Reading a nanobody interface with a viral cyclin domain

The starting design is a 126-residue nanobody that sits with all three of its binding loops, CDR1, CDR2 and CDR3, against a cyclin N-terminal domain-containing protein from a viral metagenome. All structures and binding effects here are computed rather than measured, and they may be mistaken.

Target sequence: MAYSSVTKFIDYINSISVNEKIIINASNSRVKSLICMHKPQISINDYLRRIFKSEIIDVQNYDAIILHTVNLLHYLKTKGIYLNPYSSHRILSTLIMLSSKIIEEYPHSNWYWSLLCGVSLQDINIMERSMMHLLEHNLHIVISQKQALNIYKSIY

Starting nanobody: QVQLQESGGGLVQAGGSLRLSCAASERLDNVLLMGWFRQGPGKEREFAAAIQVYGPRTYYADSVKGRFTISRDNDKNTVYLQMNSLKPDDTAVYYCAALVPPKSDSPDEPEDYNYWGQGTQVTVSS

Folding the sequences together gives this model.
């Protein structure tokens, strides 16, 4: 049941990711921390499965965290920030981490997220700070009801 | 369920070396750290070393830094502890452990480790 939601989320992520040609404004230092120098060896599909299988997120919160993450991702798209093979791992893990901090009663620390994400604690903290700036320090971004329904239908 | 099996313990003279192995029965999908703890005679179980499953980080107790090296073979689901320059104080039962998302922020707390091996004896003679 919970894995059905994760599978649909992964399918959605693949449907919106751009090809290898990077369009992100790499001169923006806040975007730079969210881009890998090399393609990660783990696929984004397996990376997302790792995050959800890890139990760092309570299963009861999967749907809420997924929908919140997609809302933030849509906001980033309006700012010209897209997923590609070099950005998807860091962008998605950071958005999921931030969504978990909003939604979970007892969210896990950045130290545990750094272990799961395969980056240093310093990098997780920079990624978090950079993402908060890109989101204009607003984790309660509300998209239109029509957009929310369309996203829900594409996932569920 | 992950089951952990240690091997490689034994008797060695001071200054010598041993290599411990810890084999996991299955993939370690939700494990974030693999580690070694040890319990000497009449002592509490204490942290020795840990290695990150999804990255390069290693952690060492001060008492073993520079002498012990932890490593991992992902293809074999196996963690190794290379122990060099052994001292009589290193005599202990060495336990392999696996950490899943826990309640504390520290690699050295035994309470945070969810899976444990049965232990392997290391004896260092003078």
């Amino acid at each position: 049941m919970a894995y059905s939601s994760v599978t649909k989320f992964i399918d959605y992520i693949n449907s919106i990711s751009v090809n290898e040609k990077i369009i992100i404004n790499a001169s923006n230092s806040r975007v730079k921390s969210l881009i890998c120098m090399h393609k990660p060896q783990i696929s984004i599909n397996d990376y997302l499965r790792r995050i959800f299988k890890s139990e760092i997120i309570d299963v009861q919160n999967y749907d809420a965290i997924i929908l919140h993450t997609v809302n933030l991702l849509h906001y980033l798209k309006t700012k010209g920030i897209y997923l590609n093979p070099y950005s998807s791992h860091r962008i998605l893990s950071t958005l999921i981490m931030l969504s978990s901090k909003i939604i979970e009663e007892y969210p896990h620390s950045n130290w545990y997220w750094s272990l799961l994400c395969g980056v240093s604690l310093q990098d997780i903290n920079i990624m978090e700070r950079s993402m908060m700036h890109l989101l204009e320090h607003n984790l309660h971004i509300v998209i239109s009801q029509k957009q929310a329904l369309n996203i829900y239908k594409s996932i569920y | 369920q992950v089951q952990l099996q240690e091997s490689g313990g034994g008797l060695v003279q001071a200054g010598g070396s041993l290599r411990l192995s810890c084999a996991a029965s299955e993939r370690l999908d939700n494990v974030l750290l693999m580690g070694w703890f040890r319990q000497g005679p009449g002592k509490e179980r204490e942290f020795a070393a840990a290695i990150q499953v999804y990255g390069p980080r290693t952690y060492y107790a001060d008492s073993v830094k520079g002498r012990f090296t932890i490593s991992r073979d992902n293809d074999k689901n196996t963690v190794y502890l290379q122990m060099n320059s052994l001292k009589p104080d290193d005599t202990a039962v060495y336990y392999c452990a696996a950490l899943v998302p826990p309640k504390s922020d520290s690699p050295d707390e035994p309470e945070d480790y969810n899976y444990w091996g049965q232990g392997t004896q290391v004896t260092v003679s003078s």

Residues are numbered sequentially along each chain, without an antibody numbering scheme. The binder's CDR1 lays Leu32 and Leu33 against the target's helical Leu115, while its Asp29 forms a salt bridge with target Lys53. From CDR2, Tyr54 leans on target Arg50, and Gln52 and Arg57 hydrogen-bond to the target backbone. CDR3 covers the target's His108, Ser109, Trp111 and Tyr112. Each round makes substitutions in the working design, the best binder predicted so far, and is judged against it.

1. What happens when CDR3 takes the substitution Pro101 to Lys? The calculation strongly favors it, and it enters the working design. Proline rested against the target's Glu55, Ile56 and His108, whereas lysine forms a salt bridge with Glu55. Elsewhere, binder Tyr59 and Pro102 settle onto target Trp111, while Gln52 and Arg57 each lose a hydrogen bond to the target backbone. The gain may come from a longer side chain or a loop freed of proline's constraint, so the charge pair need not be the cause.

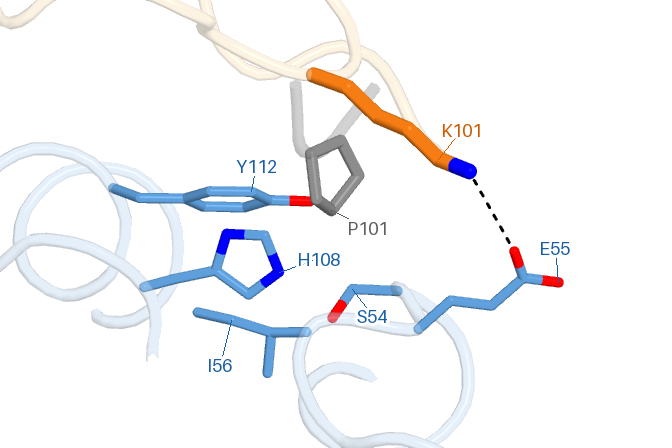
Pro101 to Lys, with the old side chain in gray, the new one in orange and target residues, including Glu55, His108 and Tyr112, in blue. Each close-up shows one of several predicted models, with close polar atoms joined by dashes; the text counts only contacts that most of the models share.

2. How does the binder fare with Tyr59 to Phe in CDR2 and Pro102 to Ala in CDR3? It is a poorer predicted binder, and neither change is kept. Tyr59 lay against target Trp111, but phenylalanine only grazes Trp111 and Leu115. Alanine keeps proline's contact with target Tyr112 and loses Trp111, and the Lys101 salt bridge also goes. Thinner coverage of the tryptophan is a plausible cause, though the two substitutions cannot be separated.

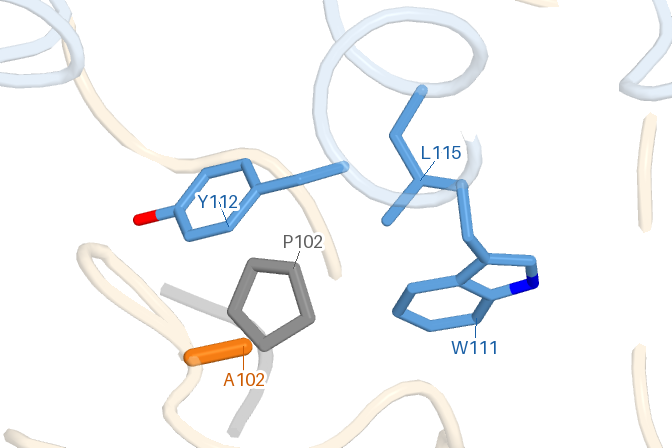
Pro102 to Ala, beside target Trp111, Tyr112 and Leu115.

3. What about Tyr59 to Val on its own? This is disfavored by the calculation, so tyrosine stays. Valine makes no lasting contact with the target, and a new backbone hydrogen bond from binder Ser104 to target Trp111 does not make up the difference. The short side chain probably cannot reach the tryptophan's broad ring.

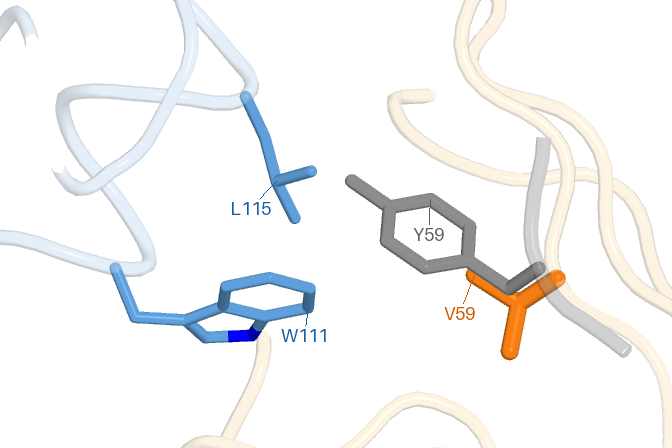
Tyr59 to Val, with target Trp111 and Leu115.

4. Does Ser106 to Tyr, in CDR3, make a difference? It is predicted to be tolerated, without a gain, and is not adopted. Serine merely brushes target Trp111, and the much larger tyrosine does the same. Being near a hydrophobic residue evidently does not ensure that an added ring will lie against it.

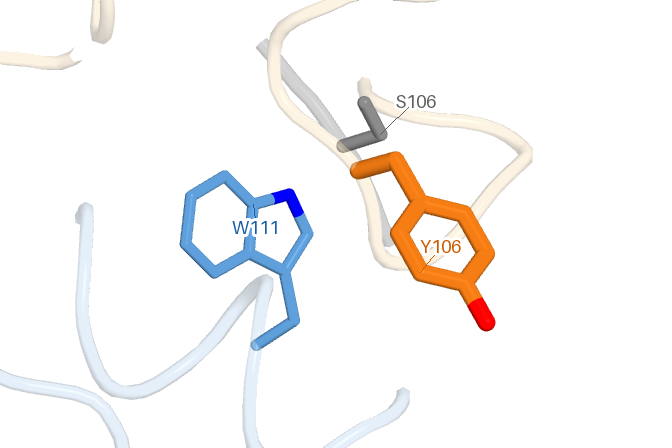
Ser106 to Tyr, near target Trp111.

5. What follows from Leu33 to Lys in CDR1, together with Ser106 to Ala? The pair is predicted to be severely damaging and is discarded. Leu33 sat against target Leu115 and Ser106 skimmed Trp111, but the variant cannot be placed reliably on the target, so its contacts are unknown. Putting a charge into a leucine-to-leucine contact is the likelier problem, although neither substitution is tested alone.

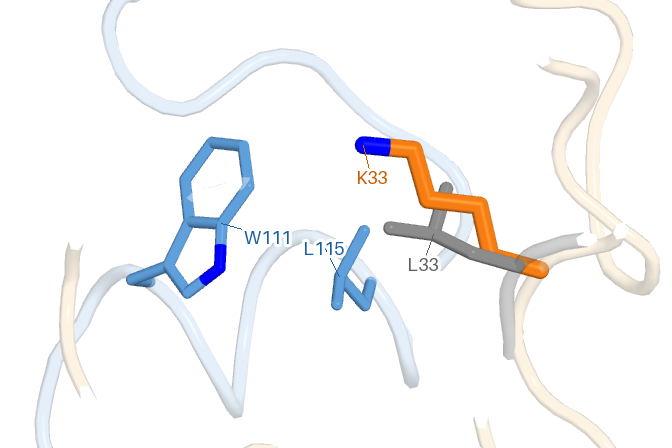
Leu33 to Lys, with target Trp111 and Leu115.

6. And Asp29 to Glu in CDR1, combined with Pro102 to Phe? The result is a far poorer predicted binder, with no dependable binding position, and the working design stands. Asp29 has by now no stable target contact, whereas Pro102 nestles against target Trp111 and Tyr112. Phenylalanine might crowd those rings or reshape the loop, but the loss can be assigned only to the pair.

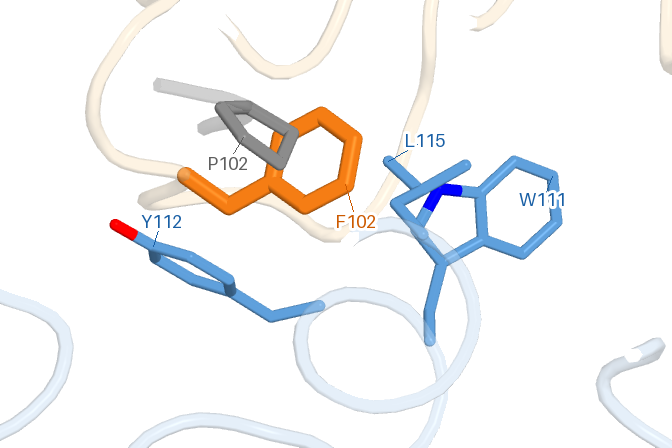
Pro102 to Phe, with target Trp111, Tyr112 and Leu115.

7. What does Ser104 to Gly do in CDR3? The calculation is indifferent, and serine is retained. Serine only just reaches target Trp111, and glycine stays at the fringe of Ser109 and Trp111. Binder Asp105 loses its hydrogen bond to target Ser109, which suggests that this bond contributes little.

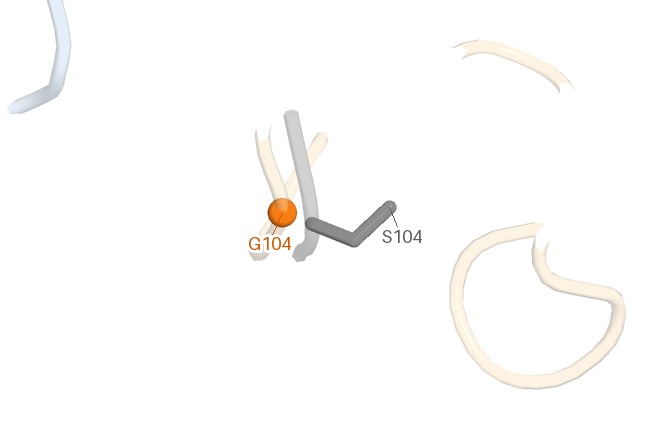
Ser104 to Gly, with no target residue close enough to be drawn.

8. How is Ser106 to Asn received? It is predicted to be neutral and is left out. Like serine, asparagine has only a glancing contact with target Trp111. Binder Asn30 gains contact with target Ser54 and the Ser104 backbone hydrogen-bonds to Trp111, while the Asp105 bond to Ser109 disappears. These look like minor rearrangements at the edge of the interface.

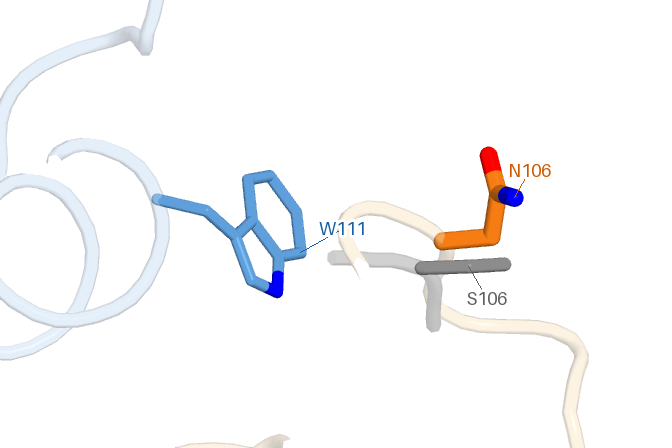
Ser106 to Asn, near target Trp111.

9. What comes of Tyr54 to Glu in CDR2? The calculation strongly disfavors it, and it is dropped. Tyrosine leaned on the target's helical Arg50. Glutamate keeps that contact and adds a salt bridge, while the bridge between binder Lys101 and target Glu55 is lost. An aromatic face can interact well with arginine, and a charge pair, which costs both partners some hydration, may be a poor replacement.

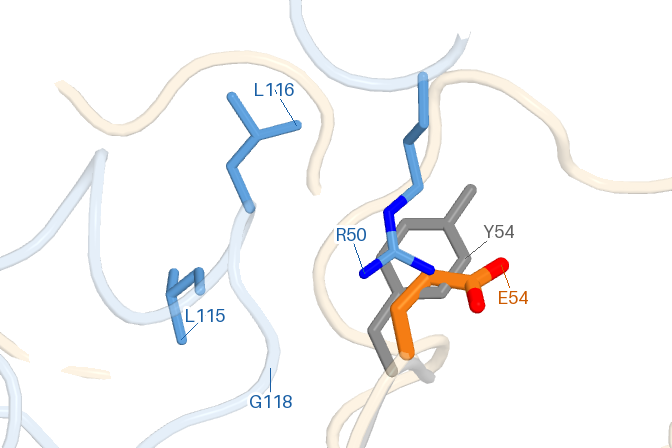
Tyr54 to Glu, with target Arg50, Leu115 and Leu116.

10. Does Val100 to Glu matter in CDR3? It is predicted to be tolerated but brings no advantage, so valine remains. Both side chains make only marginal contact with target Tyr112. The position probably lies far enough from the interface to accept a charge.

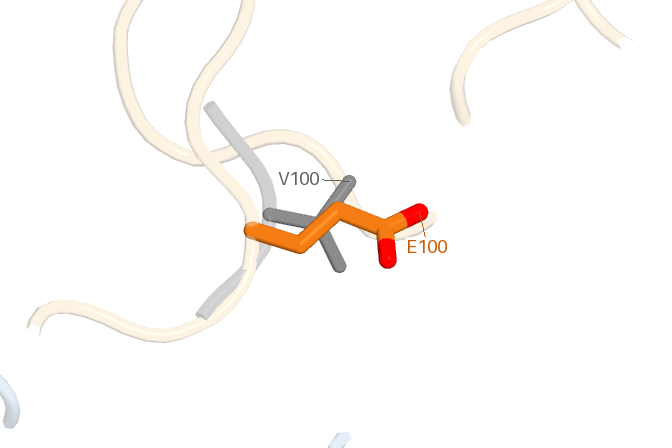
Val100 to Glu, with no target residue near enough to be shown.

11. What is the effect of Asp29 to Leu? Predicted binding is essentially unchanged, and the substitution is passed over. Neither residue holds on to the target, although binder Tyr54 picks up contact with target Leu116. The starting design's salt bridge at position 29 is already gone, so there is seemingly little to lose.

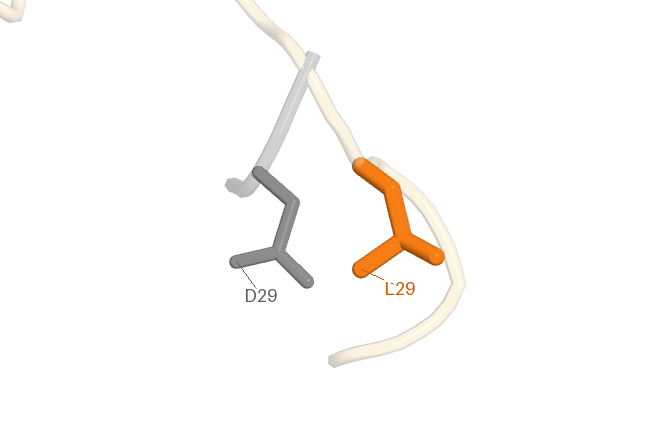
Asp29 to Leu, with the old binder laid onto the new pose and no target residue close enough to be drawn.

12. How does Tyr54 to Asp turn out? It is predicted to be highly damaging, and tyrosine is kept. Aspartate preserves the contact with target Arg50 and forms a salt bridge to it, and binder Gln52 gains contacts with target Ser114 and Gly118. Both acids thus pair with the arginine and both fare badly, which points to the missing ring, or to a charge poorly suited to the nearby target leucines.

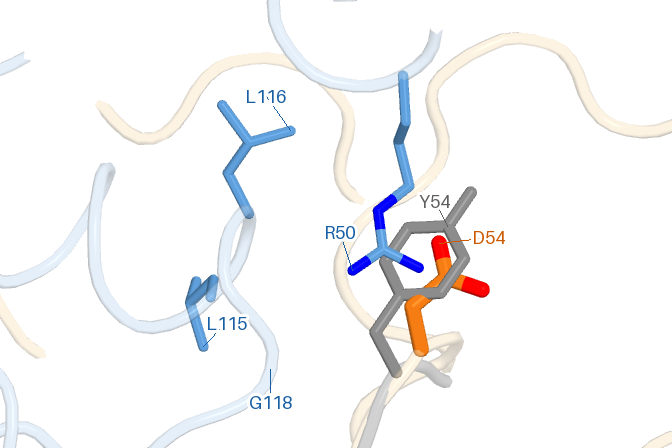
Tyr54 to Asp, with target Arg50, Leu115 and Leu116.

13. What of Tyr54 to Phe, along with Asn114 to Lys in the binder's CDR3? The pair is predicted to be advantageous, and both join the working design. Phenylalanine rests on target Arg50 as tyrosine did, and binder Gln52 gains contact with target Gly118. Binder position 114 has no persistent target contact before or after. The tyrosine hydroxyl appears dispensable, but the contacts do not show which substitution earns the gain.

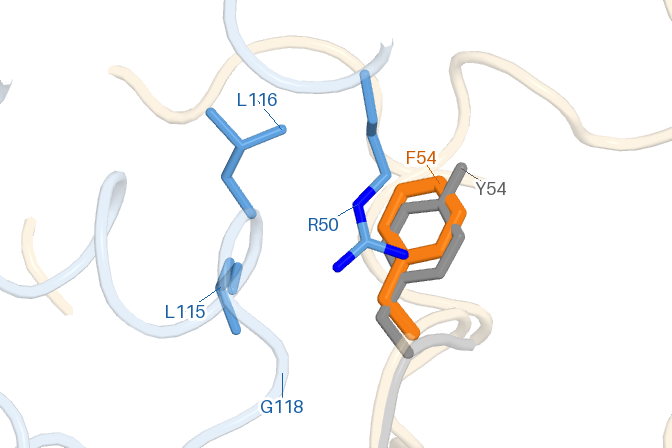
Tyr54 to Phe, with target Arg50, Leu116 and Gly118.

14. Where does Arg57 to Ile, in CDR2, lead? It gives a better predicted binder and is carried forward. Arginine at this stage touches target Ser120 and forms a salt bridge with Asp123. Isoleucine gives up the bridge and lies against the target's loop residues Val119 and Ser120, while binder Phe54 gains contact with target Leu116. A compact nonpolar side chain probably suits the valine better than a long, charged one.

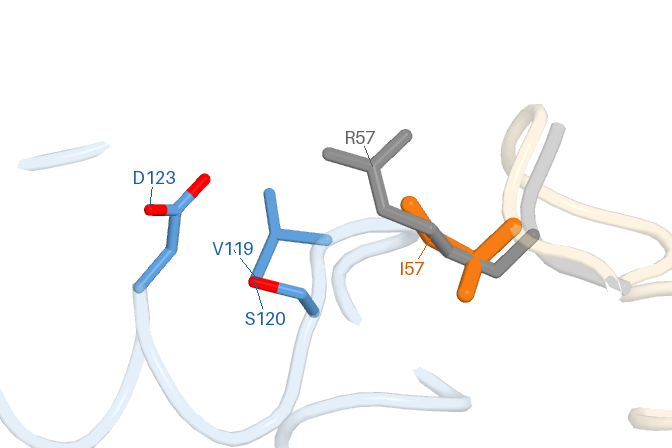
Arg57 to Ile, with target Val119, Ser120 and Asp123.

15. What changes with Lys101 to Phe? The calculation has no real preference, so lysine stays. In the current working design, lysine lies along target Tyr112 and no longer bridges to Glu55. Phenylalanine contacts both Tyr112 and His108. Their similar performance suggests that reaching this aromatic surface matters more than carrying a positive charge.

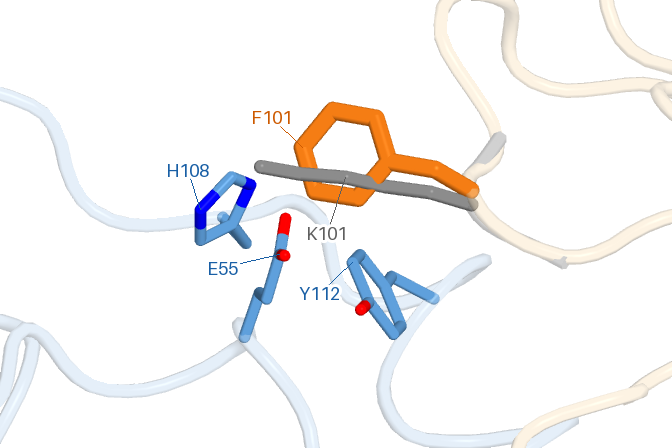
Lys101 to Phe, with target Glu55, His108 and Tyr112.

The best design overall is the one from round 14, carrying Tyr54 to Phe, Arg57 to Ile, Pro101 to Lys and Asn114 to Lys. It is a far better predicted binder than the start, and its interface is modelled with confidence.

Final nanobody: QVQLQESGGGLVQAGGSLRLSCAASERLDNVLLMGWFRQGPGKEREFAAAIQVFGPITYYADSVKGRFTISRDNDKNTVYLQMNSLKPDDTAVYYCAALVKPKSDSPDEPEDYKYWGQGTQVTVSS

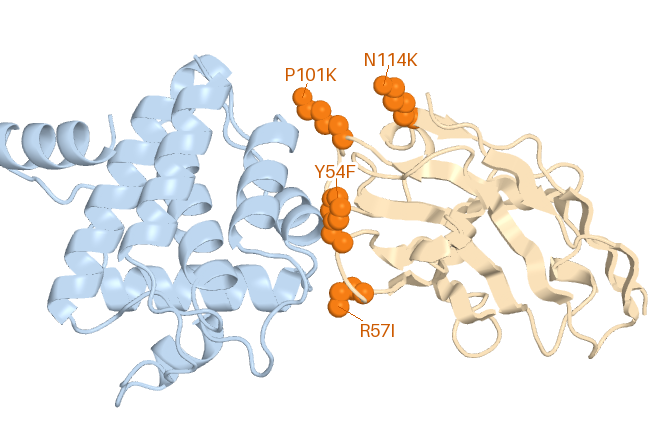
The final complex, with the target in pale blue, the binder in pale orange and the side chains that differ from the start as orange spheres.

For this target, the predictions favor nonpolar and aromatic coverage of the helical Trp111, Tyr112, Leu115 and Leu116. Binder Leu32 and Leu33 cover the leucine patch, while Tyr59, Pro102, Asp105 and Pro107 surround target Trp111. The calculation prefers an aromatic ring at binder position 54 against target Arg50, and isoleucine over arginine at 57 beside target Val119, whose backbone hydrogen-bonds to binder Gln52. At binder position 101 it favors a sizeable side chain that reaches target Tyr112, with lysine and phenylalanine about equal. Binder positions 29, 100, 104 and 106 accept the single substitutions tried without benefit.

The predictions argue against an acid at binder position 54, even with the salt bridge it offers, and against shrinking Tyr59 to valine. They also favor leaving the binder's Leu33 and Pro102 alone, though that evidence comes only from paired substitutions.